Nanobody variants against glutamate-rich protein GrpB

The target was glutamate-rich protein GrpB: MKIQVVAYSNTWPAIYQNESEQISAILEDNLVAIHHIGSTSVPGLQAKPIIDIMPVVRNITAVDAHNNAFEKLGYECMGEFGMPGRRYFRKGSETRTHHIHIFEEANQVDITRHLAVRDYLRSHQDVADAYGELKAKLALEYPDDIDGYCDGKDAFVKEMEREAVRWRTNH

The starting nanobody, numbered sequentially and not by an antibody scheme, was: QLQLVESGGGLVQAGGSLRLSCTASGSGDAMGWFRQGPGKEREFVAVIRWSDGRTWYVDSVKGRFTISRDNAKNTLYLQMNSLKSEDTAVYYCAALFFTIGFHPYWGKGTRVTVSS

Predicted complex (target, then binder):
Amino acid sequence: MKIQVVAYSNTWPAIYQNESEQISAILEDNLVAIHHIGSTSVPGLQAKPIIDIMPVVRNITAVDAHNNAFEKLGYECMGEFGMPGRRYFRKGSETRTHHIHIFEEANQVDITRHLAVRDYLRSHQDVADAYGELKAKLALEYPDDIDGYCDGKDAFVKEMEREAVRWRTNH
Amino acid sequence: QLQLVESGGGLVQAGGSLRLSCTASGSGDAMGWFRQGPGKEREFVAVIRWSDGRTWYVDSVKGRFTISRDNAKNTLYLQMNSLKSEDTAVYYCAALFFTIGFHPYWGKGTRVTVSS
Repeated sequence: MKIQVVAYSNTWPAIYQNESEQISAILEDNLVAIHHIGSTSVPGLQAKPIIDIMPVVRNITAVDAHNNAFEKLGYECMGEFGMPGRRYFRKGSETRTHHIHIFEEANQVDITRHLAVRDYLRSHQDVADAYGELKAKLALEYPDDIDGYCDGKDAFVKEMEREAVRWRTNH
Repeated sequence: QLQLVESGGGLVQAGGSLRLSCTASGSGDAMGWFRQGPGKEREFVAVIRWSDGRTWYVDSVKGRFTISRDNAKNTLYLQMNSLKSEDTAVYYCAALFFTIGFHPYWGKGTRVTVSS
């Protein structure tokens, strides 16, 4: 699978909005909030063109009753897939287009971390530009090596995430 | 690159016990064990969150399996007791990152076969 990092697309917010409406309809009264997260939620940020969506729900185990409805939208239901209390869904069998990460409202640590990173990058263009340039460079250097791509950005992302969480608690 | 090397797999009789080890060159936000049975997709078994040591298990192994760590040796363990034939799988050590855009880092796997 080739790793592609592309320029930010002005179509990504509309793609998010359309999908989020369908997800909201599935989750009904269990839904507390739904967010566009990840790099595609940051205007101007170069990214893999995969829309990451984070619904927040009242009861995470109640989500399992809707797996058939998610499958009808084209999602693979992955369960927790190693992150306790999450429900993970992925769409696009050969070319990934969407990820869904559902967290229970009480899990504020995971929710806050994802929103802090998004909001930090939205308000710190210099960091977003540096991150996008790093990702673009790594995608050229490691086009078929996901481990090399991830290793190359690890230090930057760890520092960025730490700064984002600290920033959020002070603002 | 983060490297993960599993060991401790083997053939064991149903009802028996086995301890898996994973040596790691570092850690993720969580470290865990996954398994892949014949003809099945890789599934979550157990995870330990690195920040506070809290553990989680898939329901089918609760009370039988224990995940633990030795920070001084950068080693992750899975103690498997009361083994059943359905526990037969290749077991993978994983480093998990909660940041979106990171794939799990996987070890090569170690085979566990539970005979009746």

All structures were computer models, and the effects on binding were predicted from them rather than measured.

In round 1, p.His103Met made predicted binding weaker than that of the starting design, which remained the reference. The edit replaced a polar ring in the binder with a flexible, nonpolar chain. Neither design could be placed reliably on the target, so there were no contacts to explain the difference.

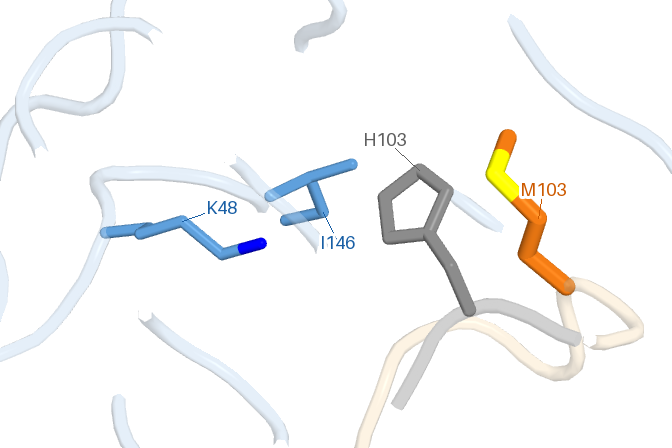
The edit p.His103Met near target Lys48 and Ile146, with the old side chain in gray, the new one in orange and target residues in blue. Throughout, dashed lines are the polar contacts of just the one model drawn; a bond that most other predictions lack is treated as absent in the text.

In round 2, the predicted outcome for p.Phe97Tyr/p.Phe102Asp was a loss against the reference. One binder ring gained a hydroxyl and another gave way to a small acid. The binding mode was still uncertain, and neither edit could be singled out as the cause.

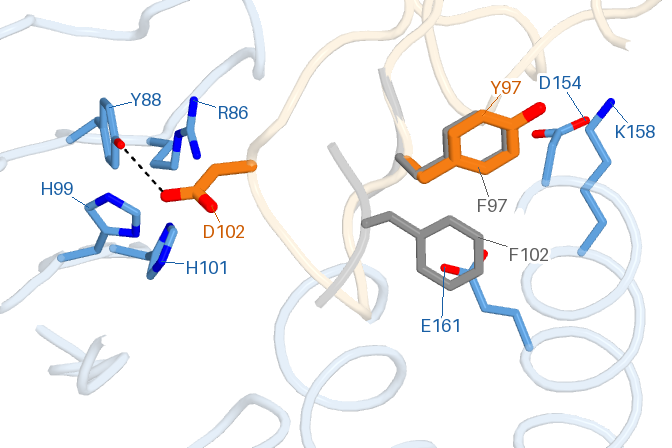
The edits p.Phe97Tyr/p.Phe102Asp, with the old binder laid onto the new pose, near target Arg86, Tyr88, Asp154 and Lys158.

With p.Phe98Tyr/p.Phe102Tyr in round 3, binding was expected to strengthen, and this variant became the reference. The model now settled on a pose. Binder Tyr98 lay against target Met83 and hydrogen-bonded through its own backbone to target Arg113. Binder Tyr102 rested on target Lys153, Asp154 and Val157, with a hydrogen bond to Asp154. Tyrosine may have suited this partly charged surface by adding a polar tip to a flat ring, though the gain belonged to the pair.

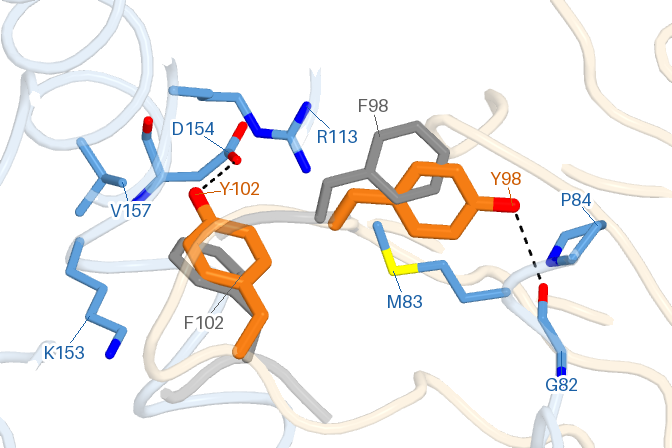
The edits p.Phe98Tyr/p.Phe102Tyr with target Met83, Arg113, Lys153, Asp154 and Val157.

In round 4, p.Trp56Val/p.His103Tyr weakened predicted binding. In the reference, binder Trp56 covered target Pro84 and binder His103 touched target Ile146, whereas the variant had no dependable pose. Aromatic rings stack well on proline, so the smaller valine may have given up useful surface, but the larger ring at 103 could also have been responsible.

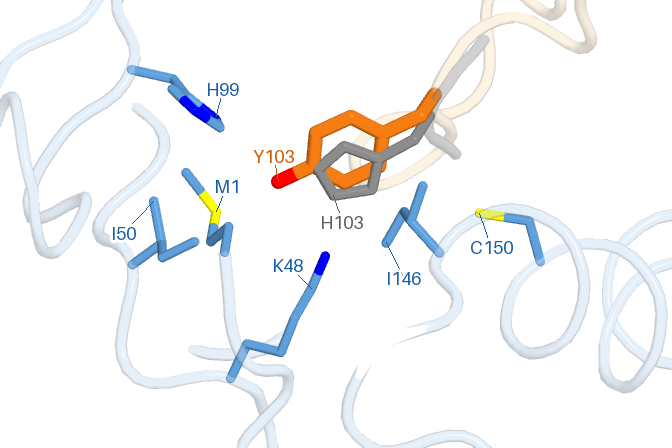
The edit p.His103Tyr with target Lys48, Ile50, Ile146 and Cys150.

In round 5, the computed result for p.Leu96Ser was a large loss. Binder Leu96 had sat against Gly82 in a target loop, and with serine there the placement became uncertain. Glycine leaves its backbone open to close packing, and the short, polar serine probably could not cover it as leucine had.

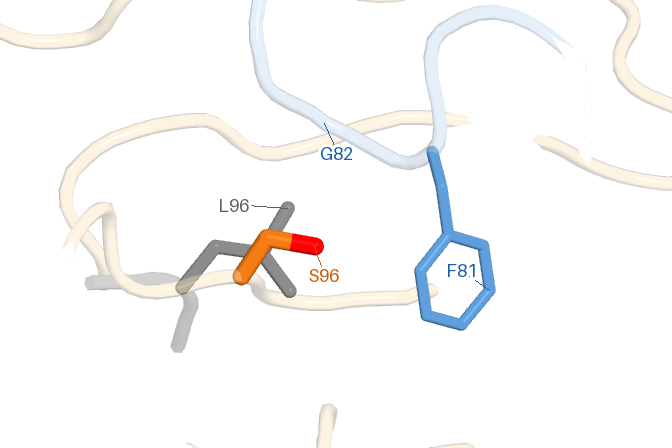
The edit p.Leu96Ser beside target Phe81 and Gly82.

When p.Tyr98Phe/p.Tyr102Trp was applied in round 6, binding was predicted to weaken. The binder's two tyrosines had engaged target Met83 and Arg113 on one side and Lys153, Asp154 and Val157 on the other. No clear pose emerged for their replacements. Disruption of the hydrogen bond to target Asp154 was one possible cause, alongside tryptophan's bulk and the missing hydroxyl at 98.

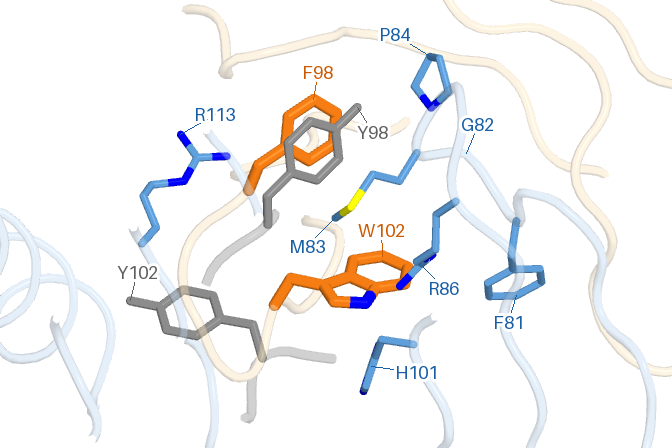
The edits p.Tyr98Phe/p.Tyr102Trp with target Phe81, Met83, Arg86 and Arg113.

In round 7, p.Phe97Gly/p.Tyr98Phe made modelled binding much weaker. Binder Phe97 had only grazed target Asp154 and Lys158, so its contacts hardly explained so large a drop, and the variant's own could not be established. Glycine may have loosened the binder loop that held residue 98 against target Met83, although its effect was not separated from that of the second edit.

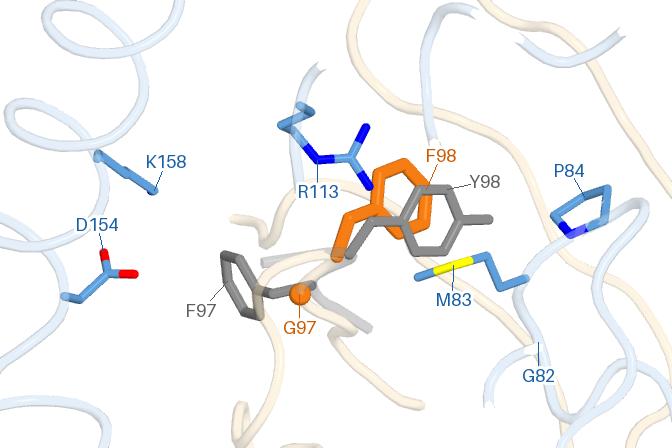
The edits p.Phe97Gly/p.Tyr98Phe with target Met83, Arg113, Asp154 and Lys158.

In round 8, p.Trp56Lys/p.Tyr98Ile came out as a predicted loss relative to the reference. The edits removed the binder rings that had lain on target Pro84 and Met83, and left no trustworthy pose. A charged lysine and a branched isoleucine may have fitted this nonpolar stretch of loop less well, but their shares were unknown.

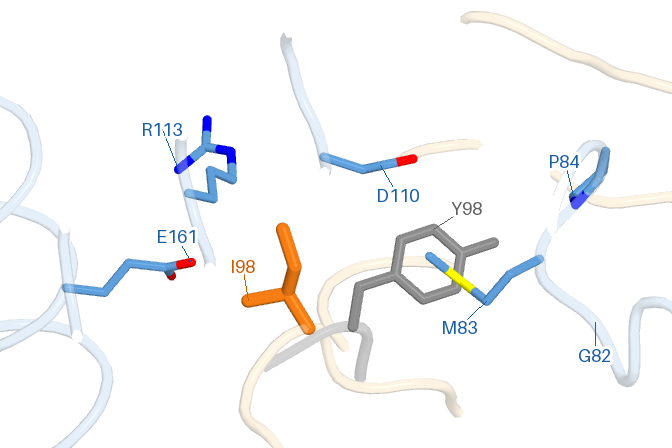
The edit p.Tyr98Ile with target Met83, Pro84, Asp110 and Arg113.

With p.Tyr98Phe/p.Thr99Gly in round 9, binding was expected to weaken sharply. Binder Thr99 had touched Val157 and hydrogen-bonded to Glu161, both on a target helix, and the variant could not be positioned with confidence. Glycine removed that side chain and probably made the loop more flexible. As in round 7, a large drop came with a glycine next to Phe98, without either edit being isolated.

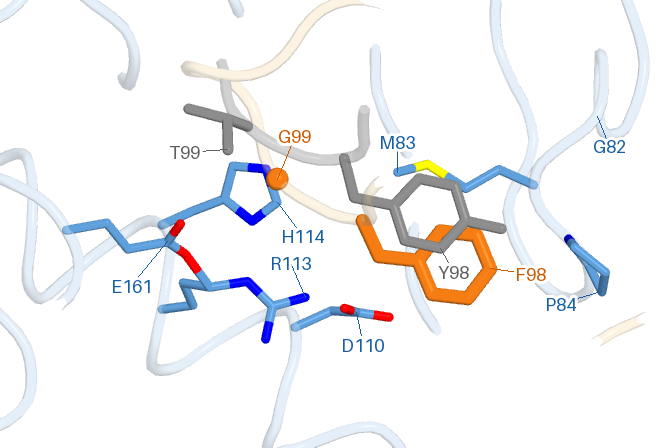
The edits p.Tyr98Phe/p.Thr99Gly with target Met83, Arg113, His114 and Glu161.

In round 10, p.Tyr98Met/p.Tyr105Arg left predicted binding about the same, and the reference was kept. Binder Met98 still met target Met83 and also lay against target Phe103, Asp110 and Arg113, though without the backbone hydrogen bond. Binder Tyr105 had rested on target Cys150 and Asp151, hydrogen-bonding to the latter, while Arg105 formed salt bridges with target Asp147 and Asp151. Binder Pro104 also reached target Phe81. The new interactions appeared to balance the lost ones.

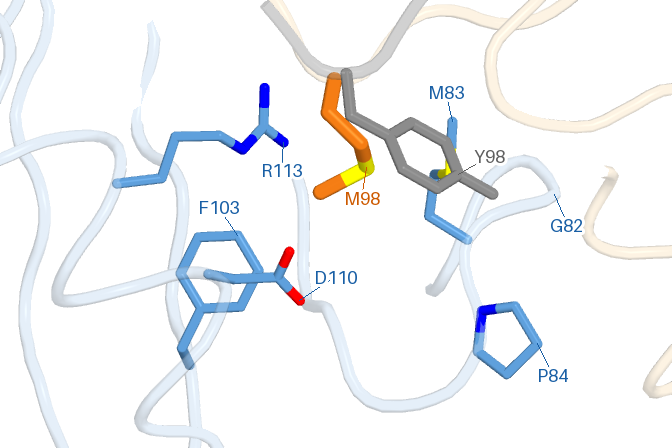
The edit p.Tyr98Met with target Met83, Phe103, Asp110 and Arg113.

In round 11, the modelled outcome for p.Tyr98Met/p.Tyr105Phe was a loss. The variant, whose pose was unresolved, differed from the previous one only at binder position 105. Phenylalanine could offer target Asp151 neither tyrosine's hydroxyl nor arginine's charge, which suggested that this acidic patch favored a polar partner.

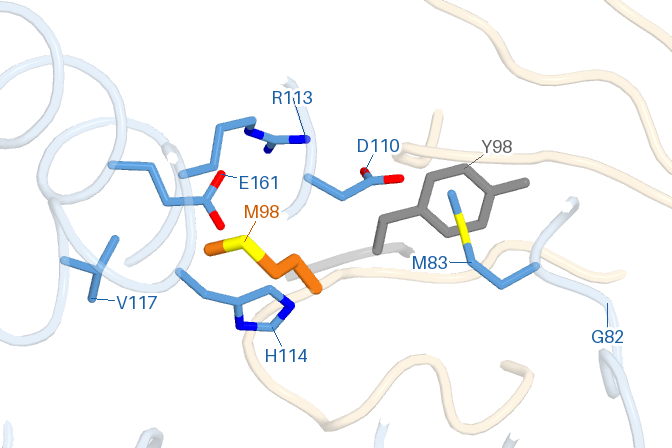
The edit p.Tyr98Met with target Met83, Arg113, His114 and Val117.

When p.Leu96Ile/p.Tyr98Phe was applied in round 12, binding was predicted to weaken. The original binder residues had lain on target Gly82 and Met83, but the new ones could not be located reliably. Isoleucine branches closer to the backbone and may have fitted less well. However, every variant that restored Phe98 had ranked below the reference, so that edit was also a plausible cause.

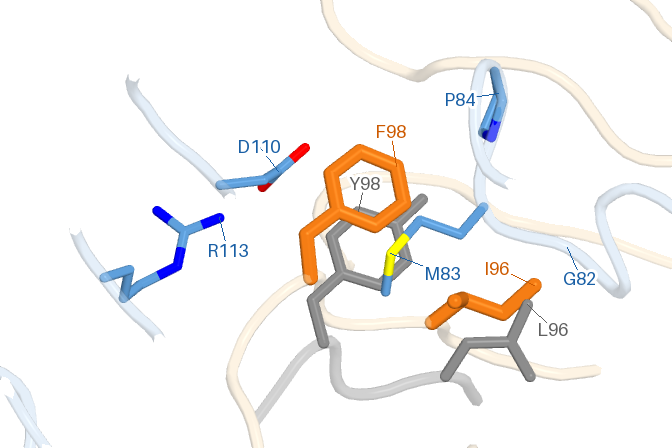
The edits p.Leu96Ile/p.Tyr98Phe with target Gly82, Met83, Pro84 and Arg113.

In round 13, p.Trp56Tyr/p.Gly101Asp made predicted binding much stronger, and both edits were carried into the reference. Binder Tyr56 stayed on target Pro84. Binder Gly101 had offered target Lys153 only a backbone hydrogen bond, whereas Asp101 lay against it and formed a salt bridge, a likely source of the gain.

The pose also shifted, which complicated that reading. Binder Glu41 paired with target Arg90, and binder Phe44 and Tyr98 gained contact with target Phe81 and Gly82, respectively. In exchange, binder Thr99 and Tyr102 lost their hydrogen bonds to target Glu161 and Asp154, and binder Ile100 left target Ile37.

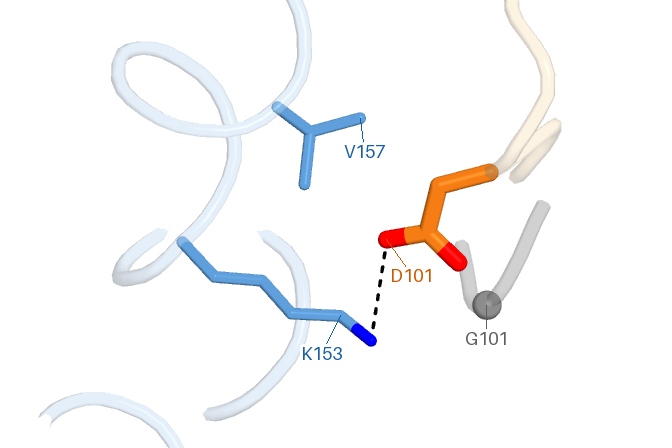
The edit p.Gly101Asp beside target Lys153 and Val157.

In round 14, the computed outcome for p.Pro104Ile was a gain, and the variant became the reference. Binder Pro104 had made no consistent contact, while Ile104 settled against target Phe81, a good match for a nonpolar side chain. Binder Tyr105 gained contact with target Asp147 and a hydrogen bond to Asp151, although binder Ile100 drew away from target Arg113 and Val157. Covering the phenylalanine probably helped, as may have releasing proline's constraint on the backbone.

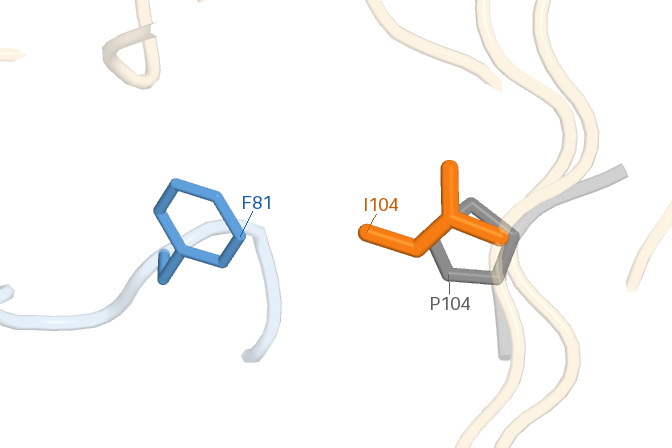
The edit p.Pro104Ile beside target Phe81.

With p.Leu96Phe/p.Ile100Val in round 15, binding was expected to weaken greatly. Binder Phe96 still touched target Gly82, but binder Phe44 lost target Phe81. Binder Val100 kept target Val117 while giving up isoleucine's contact with target His114 and its backbone hydrogen bond to Glu161. The bulkier ring may have disturbed the fit around the target loop, though this round alone could not separate the edits.

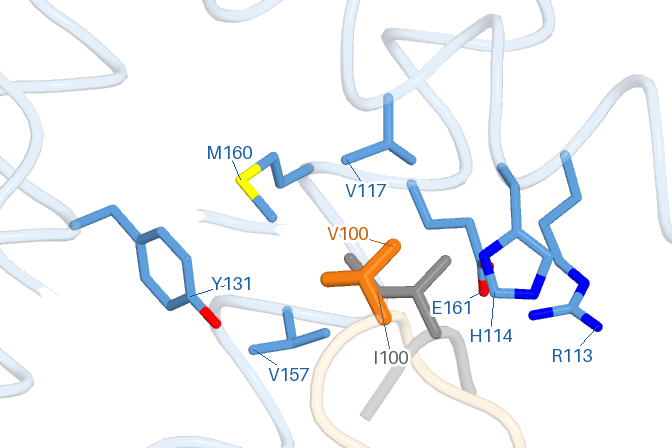
The edit p.Ile100Val with target His114, Val117, Tyr131 and Glu161.

In round 16, p.Arg54Ser/p.Ile100Val made essentially no difference to predicted binding, and the reference stood. Binder residue 54 had no lasting contact in either form. This time Val100 kept target His114, Val117 and the backbone bond to Glu161, and also reached target Arg113. Valine therefore seemed tolerable, pointing to Phe96, alone or in combination, as the problem in round 15.

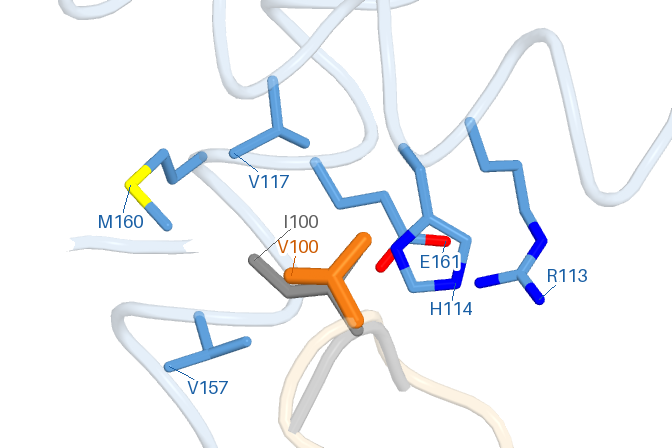
The edit p.Ile100Val with target Arg113, His114, Val117 and Glu161.

In round 17, the predicted outcome for p.Tyr56Trp was a wash, so Tyr56 was retained. Either binder ring lay on target Pro84. Their equivalence here suggested that the gain in round 13 had come mainly from Asp101.

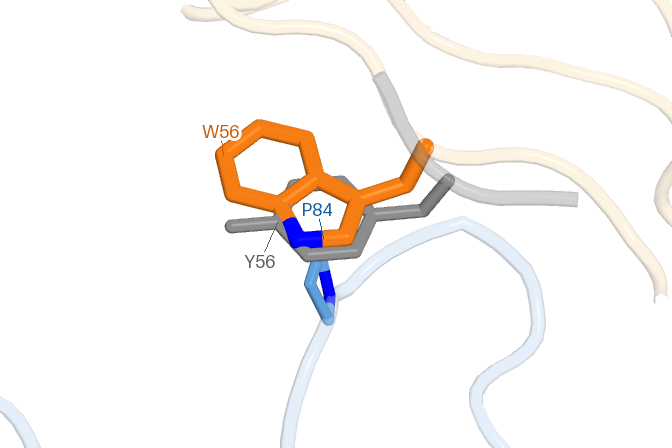
The edit p.Tyr56Trp beside target Pro84.

The best design overall was that of round 14, carrying p.Trp56Tyr/p.Phe98Tyr/p.Gly101Asp/p.Phe102Tyr/p.Pro104Ile. It was predicted to bind far better than the start, with an interface modelled at moderate confidence.

Its sequence was: QLQLVESGGGLVQAGGSLRLSCTASGSGDAMGWFRQGPGKEREFVAVIRWSDGRTYYVDSVKGRFTISRDNAKNTLYLQMNSLKSEDTAVYYCAALFYTIDYHIYWGKGTRVTVSS

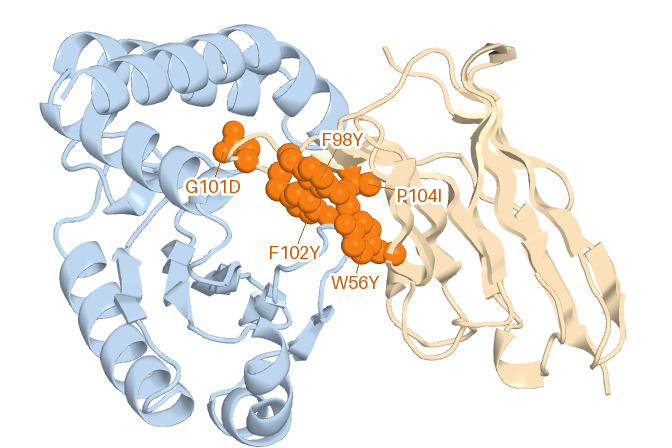
The whole final complex, with the target in pale blue, the binder in pale orange and the side chains that differ from the start as orange spheres.

The predictions favored nonpolar cover for the target loop from Phe81 to Pro84. Binder Phe34, Phe44 and Ile104 surrounded target Phe81, binder Leu96 and Tyr98 met target Gly82, and binder Val47 and a tyrosine or tryptophan at 56 covered target Pro84. Binder Tyr98 and Tyr102 both lay on target Met83 and hydrogen-bonded to the loop's backbone, Tyr102 having moved from its earlier site near target Asp154.

Along the target helices, the models favored an acid at binder 101 for target Lys153 and Tyr131, and isoleucine or valine at binder 100 for target His114 and Val117. They also favored keeping binder Thr99 against target Val157 and binder His103 against target Ile146 and Asp147. Target Asp147 and Asp151 suited a polar partner at binder 105, either tyrosine or, alongside Met98, arginine.

The predictions argued against serine and probably phenylalanine at binder 96, methionine at 103 and phenylalanine at 105. On the weaker evidence of paired edits, they also favored avoiding glycine at 97 or 99, phenylalanine at 98 and a nonaromatic residue at 56.